# A nanobody against Moheibacter thioredoxin

Target, thioredoxin from Moheibacter: MFVEIAEDNLQEVLNQNPKVLVQFGATWCGNCRLLKPKVKRLAEAYPEIQFIYVDAEKFPESRKLAEVNNLPTFAIFKDGKFVNQVVTSKEEHLKEITNEIAGL

Starting nanobody (VHH), numbered sequentially along the chain: EVKLVESGGGLVQPGGSLRLSCAASGSNFKFIGMGWYRQTPGKQRDLVADIGRSGFTNYGDSVKGRFTISRDNTKNTVYLQMNSLKPEDTAVYYCYGMDYDEITYWGQGTQVTVSS

A model of the two together, with the target as the first chain:
């Protein structure tokens, strides 16, 4: 399932979902706009993973749960704990980190 | 009325540097993001870099490590420091800004030519 958070509450989402993939992005970010539809498609393919989009400028407490400096950043969490992240514009790297959380 | 004006383009040797600037007219107009795209004749515009008002950045793969984007929010100005220039960087560079209503504004473009 793919959800954009509307409140600064990512920690609550992590506590409620065993596998989470987060895209940190922004509306002005060109690569974020390019990759967002691909994340939505992955959410359909991996129903066991909760996919979350976080605007990194609007939600500072949520962004602190990963190391976000460049966009887009993709971070994965298992049982409420940070596992790994990647900054990428490439769908192949997005697929790799998605497979990583799927296998946990 | 908002107008974006690029400057700093020109002719430079391979391996050289240029610094592009883009300033918005209209003294209190604010952008949530500013950045640069480039275009060669017959091709689509490619992302070079963009930057948010809080300093988050996003770079195109072909310029990562060579170009640095920055902005001065008090002057509504975005800068692009272009180092280690290659002939493949030859293009028209367009400044853009996105306002709080997510409307995008484009400059007229400045030519950058990298040639011996």
């Amino acid at each position: 399932m793919f959800v954009e958070i509307a409140e600064d509450n990512l920690q609550e989402v992590l506590n409620q979902n065993p596998k989470v993939l987060v895209q940190f992005g922004a509306t002005w970010c060109g690569n974020c706009r390019l990759l967002k539809p691909k994340v939505k498609r992955l959410a359909e393919a991996y129903p066991e993973i909760q996919f979350i989009y976080v605007d990194a400028e609007k939600f500072p407490e949520s962004r602190k749960l990963a190391e976000v400096n460049n966009l887009p950043t993709f971070a994965i969490f298992k049982d409420g704990k940070f596992v790994n992240q990647v900054v990428t514009s490439k769908e192949e790297h997005l697929k790799e980190i998605t497979n990583e959380i799927a296998g946990l | 009325e908002v107008k974006l004006v690029e400057s700093g383009g020109g002719l430079v040797q391979p391996g050289g540097s240029l610094r592009l600037s883009c300033a918005a007219s209209g003294s209190n107009f604010k952008f949530i993001g500013m950045g640069w795209y480039r275009q060669t004749p017959g091709k689509q515009r490619d992302l070079v870099a963009d930057i948010g008002r809080s300093g988050f950045t996003n770079y195109g793969d072909s310029v990562k490590g060579r170009f640095t984007i920055s902005r001065d929010n008090t002057k509504n100005t975005v800068y692009l420091q272009m180092n280690s220039l290659k002939p493949e960087d030859t293009a028209v560079y367009y400044c853009y800004g996105m306002d709080y209503d997510e409307i995008t504004y484009w400059g007229q473009g400045t030519q950058v030519t990298v040639s011996s």

All structures and binding effects described here come from computation rather than experiment.

## CDR1 and its neighbours across the interface

With G33S, predicted affinity decreases. The binder's CDR1 Gly33 only grazes the target's Trp28, and the serine variant cannot be placed reliably on the target. A hydroxyl may be unwelcome so close to the indole ring.

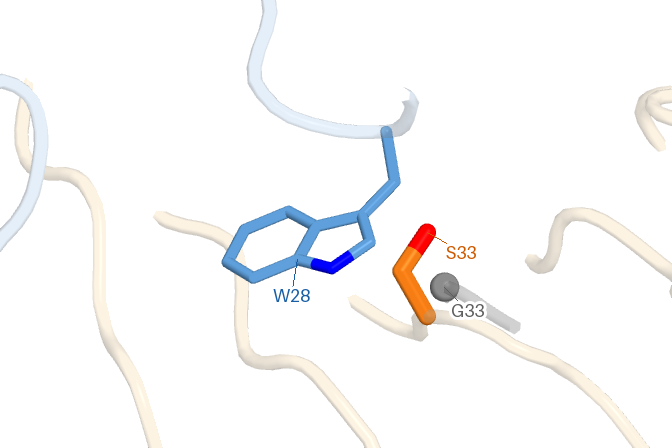
G33S beside the target's Trp28, with the old side chain in gray, the new one in orange and target residues in blue. Here and below, any dashes link polar atoms that lie close in one sampled model; the discussion ignores those that don't recur across predictions.

I32L+N58E+E102D is expected to be a weaker binder. In CDR1, Leu32 loses the packing that isoleucine had on the target's Trp28. In CDR2, Glu58 still lies against the target's Cys29 and Asn31, but hydrogen-bonds to the backbone of Gly30 and Asn31, while CDR3 Asp102 adds a hydrogen bond to the target's Thr27. The lost packing may outweigh these polar contacts, though no single substitution can be blamed.

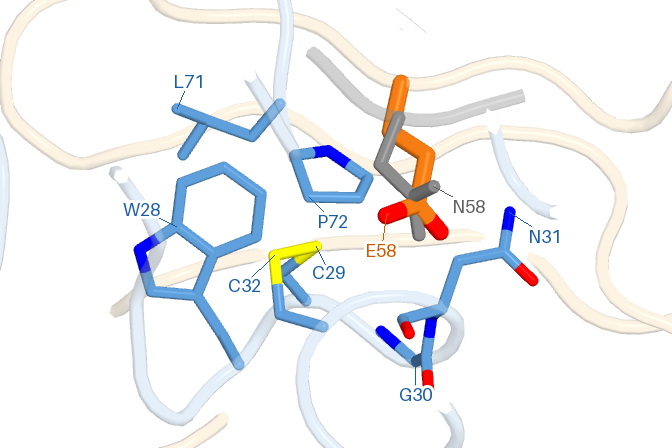
N58E near the target's Cys29, Gly30 and Asn31.

The modelled interface deteriorates sharply with G33Q+F56W, which has no dependable binding geometry. In the starting design, CDR2 Phe56 nestles among the target's Trp28, Ala56, Glu57, Arg63, Val68, Asn69 and Leu71. Tryptophan may overfill this pocket, and glutamine may crowd the space at binder position 33.

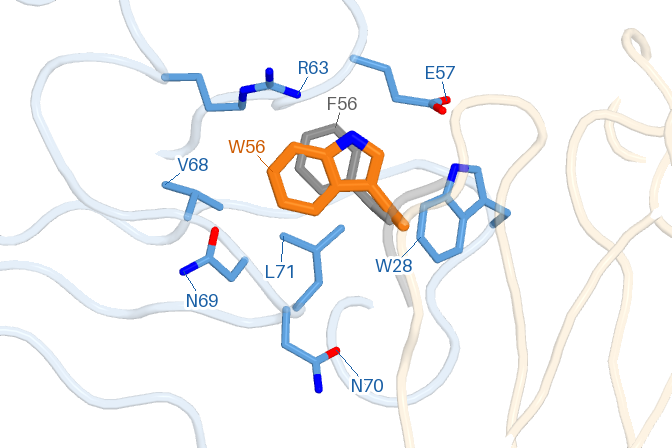
F56W among the target's Trp28, Glu57, Arg63, Val68 and Leu71.

## The CDR2 turn and nearby positions

G52S+S54T+F56P brings a large decrease in predicted affinity, and no convincing complex forms. All three lie in CDR2, where Gly52 skims the target's Trp28 and Glu57, and Ser54 packs against Glu57 and hydrogen-bonds to it through the binder backbone. Proline at binder position 56 would fill little of the pocket and restrict the loop, which makes it a plausible culprit.

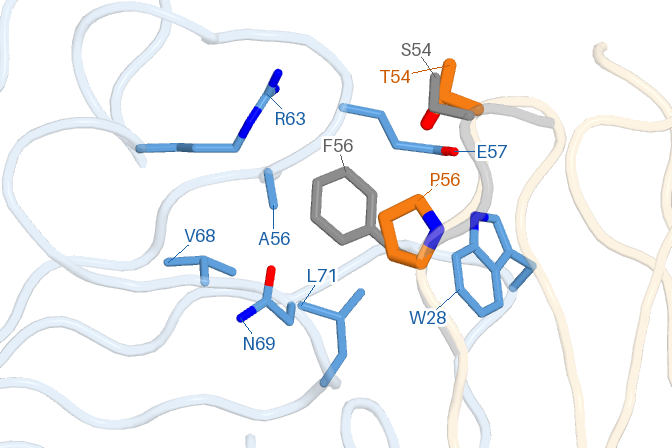
F56P and S54T, overlaid on the earlier design's pose, near the target's Trp28, Glu57, Arg63 and Leu71.

I51P+Y96H is expected to be a much weaker binder, with an uncertain position on the target. The binder's Ile51 has little contact with the target, but proline could distort the strand leading into the CDR2 turn. In CDR3, the shorter histidine may fail to replace Tyr96's hydrogen bond to the target's Trp28 backbone.

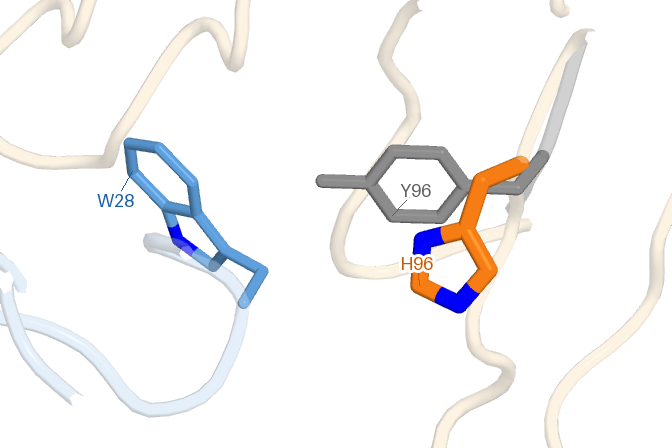
Y96H, overlaid on the earlier design's pose, near the target's Trp28.

## The rim around target Thr27 and Glu57

E102D alone leaves predicted affinity essentially unchanged. The shorter CDR3 side chain keeps its packing on the target's Thr27 and adds a hydrogen bond to it. That bond may be worth little because water can satisfy the same groups.

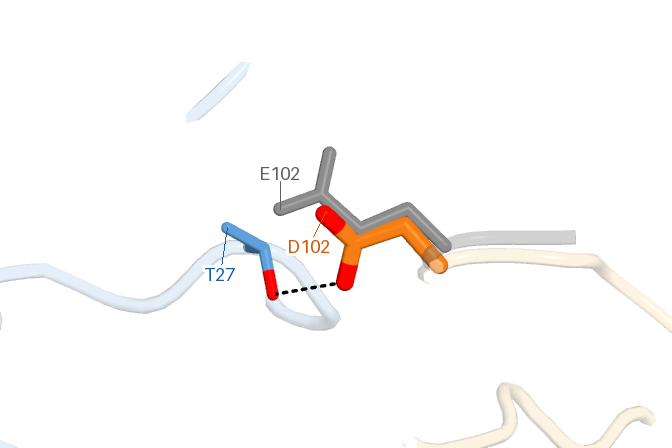
E102D beside the target's Thr27.

The modelled interface also holds steady with G55M. CDR2 Gly55 brushes the target's Glu57, whereas methionine makes no lasting contact, so its extra bulk presumably points away from the target.

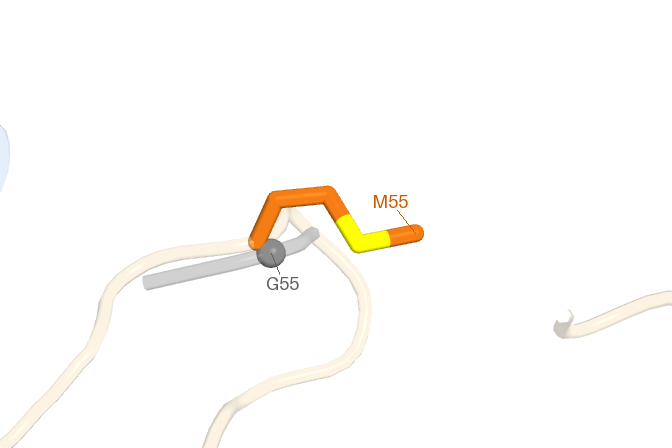
G55M, with no target residue close enough to be drawn.

For I32N, predicted affinity stays about level. The binder's Asn32 packs on the target's Trp28, as isoleucine did, and gains a hydrogen bond to Thr27. This CDR1 position evidently need not be hydrophobic.

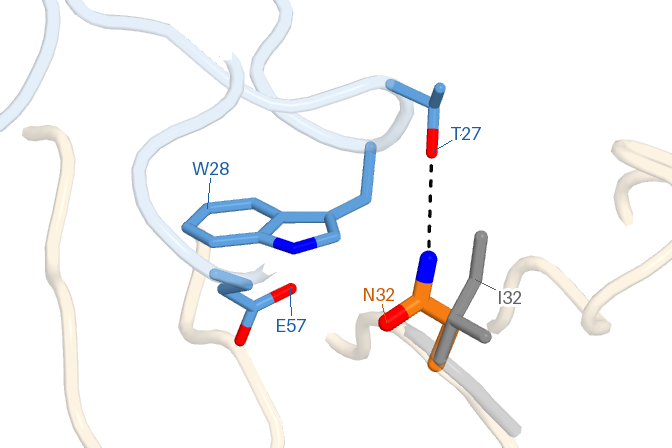
I32N near the target's Thr27, Trp28 and Glu57.

## CDR2 against the pocket and the target's 69–71 loop

With I32L+G52Y+S54Y, the modelled interface deteriorates severely and the nanobody finds no settled placement. Alongside the CDR1 change, two large rings replace the binder's small Gly52 and Ser54, where CDR2 runs close to the target's Trp28 and Glu57. Crowding is a likely explanation.

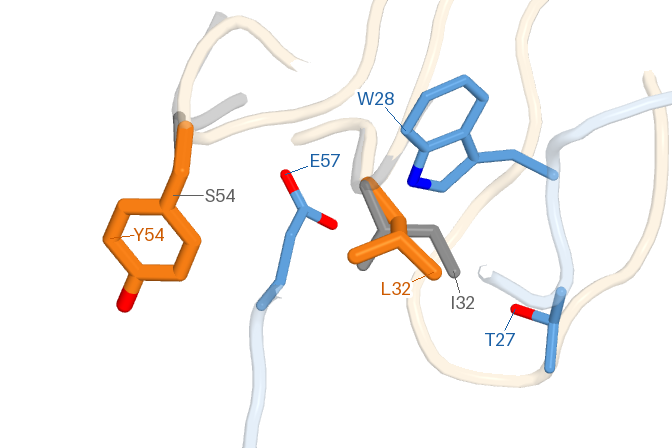
I32L and S54Y, overlaid on the earlier design's pose, near the target's Thr27, Trp28 and Glu57.

With F56L+T57I, predicted affinity increases, and this candidate becomes the working design. The binder's Leu56 reaches the same pocket residues as phenylalanine, so an aromatic ring is not required. Its Ile57 gives up threonine's hydrogen bond to the target's Asn70, keeps the backbone pairing with Leu71 and extends it to Asn69. The binder's Ser54 also gains side-chain hydrogen bonds to the target's Glu57 and Arg63. CDR2 may sit more snugly, although the two substitutions cannot be credited separately.

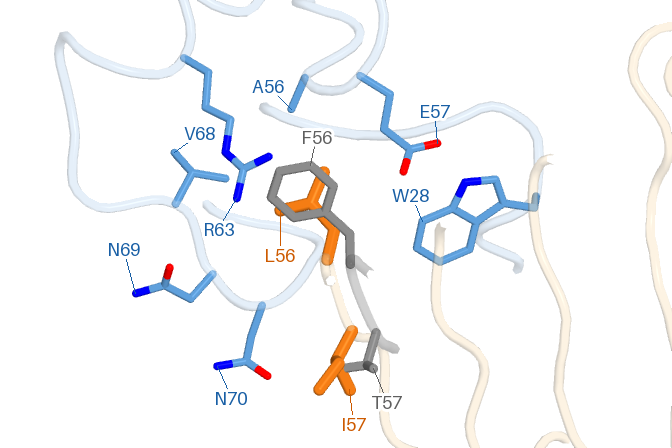
F56L and T57I near the target's Trp28, Arg63, Val68, Asn69 and Asn70.

I57T+M98I+T104L is expected to bind far more weakly than the working design. The binder's Thr57 recovers the bond to the target's Asn70 but loses the backbone pairing with Asn69. In CDR3, Ile98 retains methionine's packing on the target's Trp28 but not on Thr27, and position 104 stays clear of the target. Hydrogen bonds from the binder's Ser54, Tyr59 and Tyr96 also disappear, suggesting a widespread loosening.

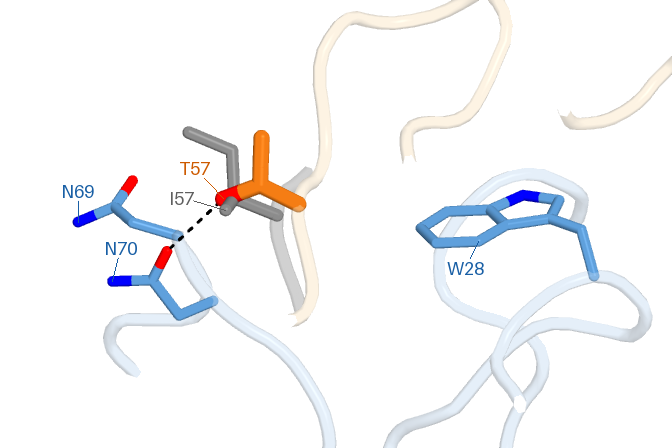
I57T near the target's Trp28, Asn69 and Asn70.

Predicted affinity decreases steeply for G52P+S54G+I57L, whose binding mode is unresolved. Glycine at binder position 54 removes the hydroxyl that bonded to the target's Glu57 and Arg63. Proline at 52 may also bend CDR2, disturbing the backbone pairing that position 57 makes with the target's Asn69 and Leu71.

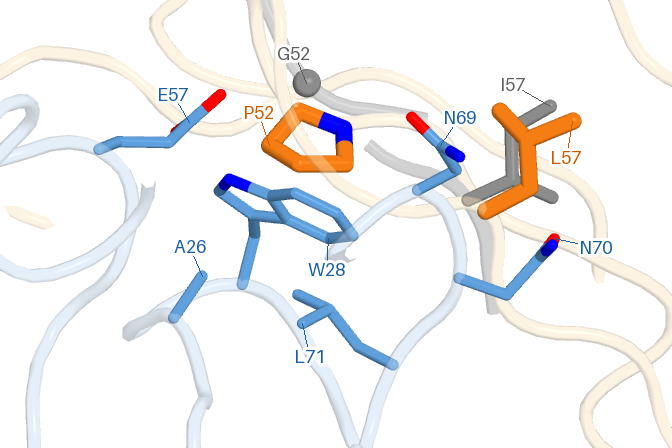
I57L and G52P, overlaid on the earlier design's pose, near the target's Trp28, Glu57, Asn69 and Leu71.

## Binder position 58 and the target helix at Gly30

The modelled interface improves with N58S, which joins F56L+T57I in the working design. The binder's Asn58 packed against the target's Cys29, Asn31 and Leu71 and hydrogen-bonded to Asn31. Serine keeps that bond and the Leu71 packing, and adds a hydrogen bond to the Leu71 backbone. Its hydroxyl seems well placed to link the target's helix and loop.

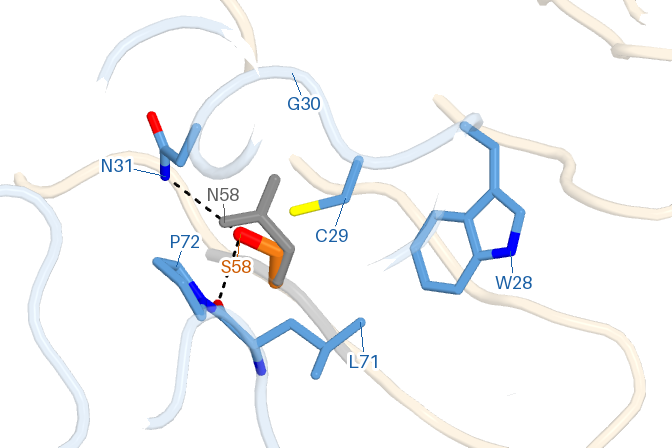
N58S among the target's Cys29, Gly30, Asn31 and Leu71.

S58I is expected to be a far weaker binder. Isoleucine packs on the target's Trp28, Cys29 and Leu71 but cannot supply serine's hydrogen bonds. The bonds from binder Asp50 to target Gly30 and from binder Asp61 to target Ser89 go as well. This site appears to need a polar partner more than added hydrophobic surface.

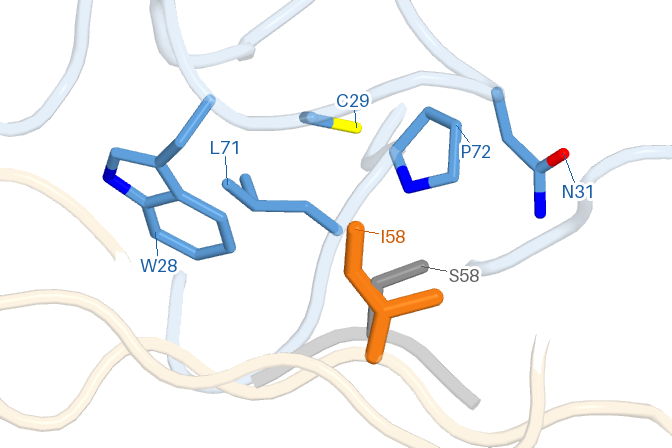
S58I near the target's Trp28, Cys29, Asn31 and Leu71.

For G33A+S58E+T104E, predicted affinity increases, and all three substitutions enter the working design. The binder's Ala33 packs on the target's Trp28, which glycine hardly reached. Glu58 trades serine's Leu71 contacts for packing on the target's Cys29 and Asn31, and hydrogen-bonds to the Asn31 side chain and the Gly30 and Asn31 backbone. A carboxylate suits the free backbone NH groups at the start of a helix.

The binder's Glu104 makes no steady contact, and its Asp50, Arg53 and Ser54 each lose a hydrogen bond. Glu58 also appeared in the less favorable I32L+N58E+E102D, so the gain belongs to this combination in this background.

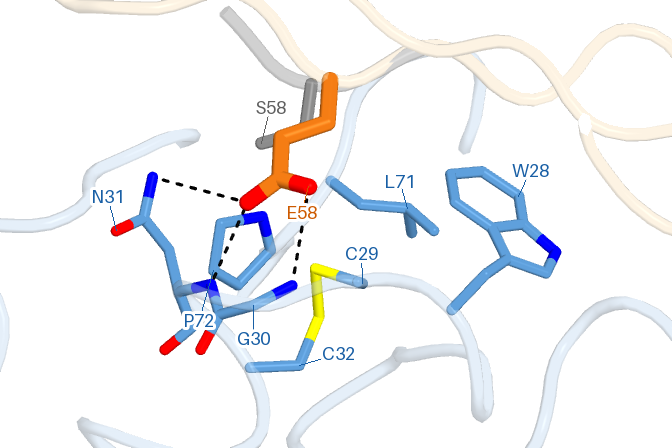
S58E near the target's Cys29, Gly30, Asn31 and Cys32.

## Around target Trp28 and Glu57

S54T makes no appreciable difference to predicted affinity. The binder's Thr54 keeps the hydrogen bond to the target's Arg63 and drops the one to Glu57, which the backbone of binder Arg53 now engages. The exchange may roughly balance.

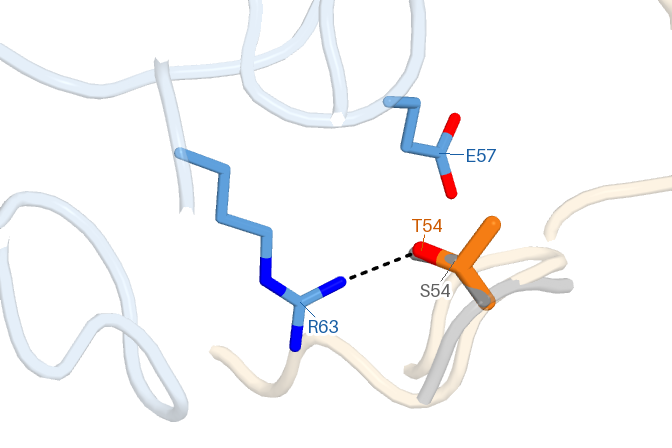
S54T beside the target's Glu57 and Arg63.

F29V+I32L+E102D is expected to bind about as well as the working design. Binder position 29 stays out of contact, Leu32 preserves the packing on the target's Trp28, and Asp102 remains at the fringe of Thr27. Leucine at 32 is therefore tolerated in this background.

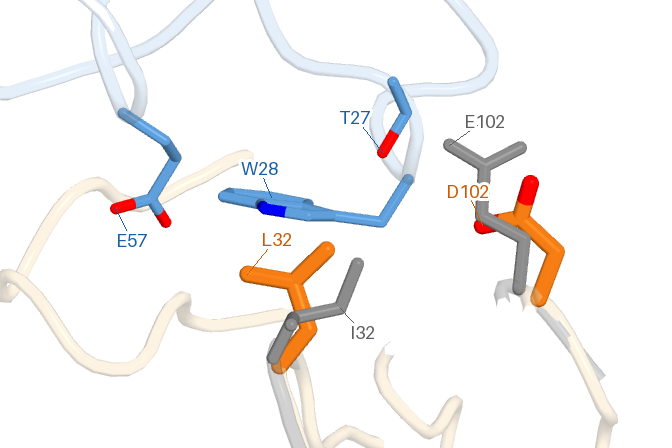
I32L and E102D near the target's Thr27, Trp28 and Glu57.

With A33I, the modelled interface deteriorates markedly. The binder's Ile33 still packs on the target's Trp28, but its Ile32 and Met98 no longer do, and a new backbone hydrogen bond from Ser54 to the target's Arg63 does not compensate. The branched side chain probably wedges the tryptophan away from its other partners.

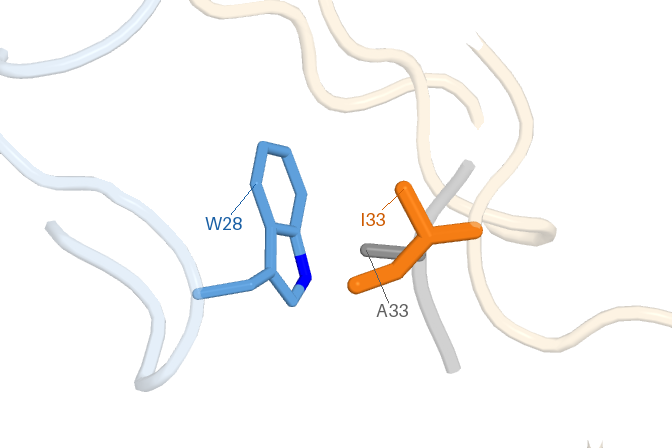
A33I against the target's Trp28.

I32L+R53E+E102D leaves the modelled interface on a par with the working design. The binder's Leu32 packs on the target's Trp28 and Glu57, and Asp102 hydrogen-bonds to the target's Thr27. CDR2 position 53 scarcely meets the target's Glu57 as either arginine or glutamate, which may be why reversing its charge matters so little.

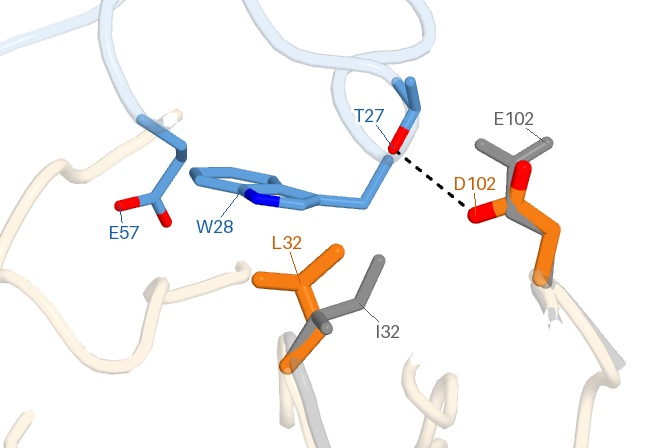
I32L and E102D with the target's Thr27, Trp28 and Glu57.

## The resulting design

The best design carries G33A+F56L+T57I+N58E+T104E relative to the start. It is expected to be a much stronger binder, and its interface is modelled with confidence.

Its sequence is: EVKLVESGGGLVQPGGSLRLSCAASGSNFKFIAMGWYRQTPGKQRDLVADIGRSGLIEYGDSVKGRFTISRDNTKNTVYLQMNSLKPEDTAVYYCYGMDYDEIEYWGQGTQVTVSS

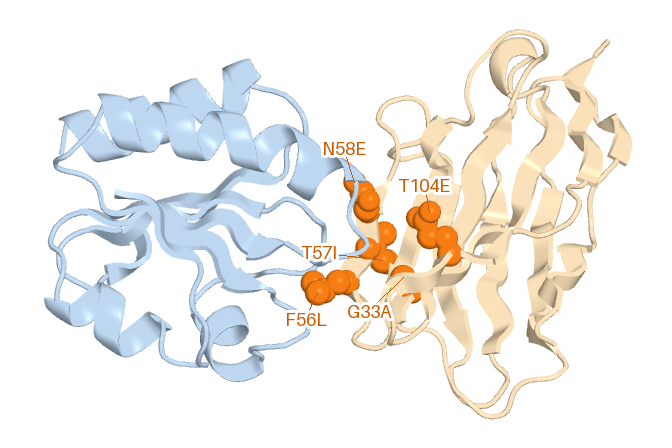
The whole final complex, with the target in pale blue, the binder in pale orange and side chains that differ from the start as orange spheres.

## What this target wants from a binder

The predictions favor close but uncrowded packing around the target's Trp28, supplied by the binder's Ile32, Ala33, Asp50, Leu56 and Met98. Alanine suits position 33, where serine fares worse and isoleucine much worse. Position 32 is more forgiving.

CDR2 carries most of the remaining interface. The favored pairing is Leu56, filling the pocket between the target's Trp28, Arg63, Val68 and Leu71, with Ile57, whose backbone bonds to the target's Asn69 and Leu71. Binder position 54 suits a small hydroxyl side chain that reaches the target's Arg63. Position 58 needs a polar group for the target's Gly30–Asn31 region: serine, or glutamate in the final combination. Framework Asp61 adds a hydrogen bond to the target's Ser89.

The predictions argue against bulk at binder position 33 and a hydrophobic residue at 58. Combinations that replace Gly52 or put proline or large new rings into CDR2 also fare poorly, though those substitutions are never tested singly. Extra hydrogen bonds to the target's Thr27 bring no clear predicted benefit.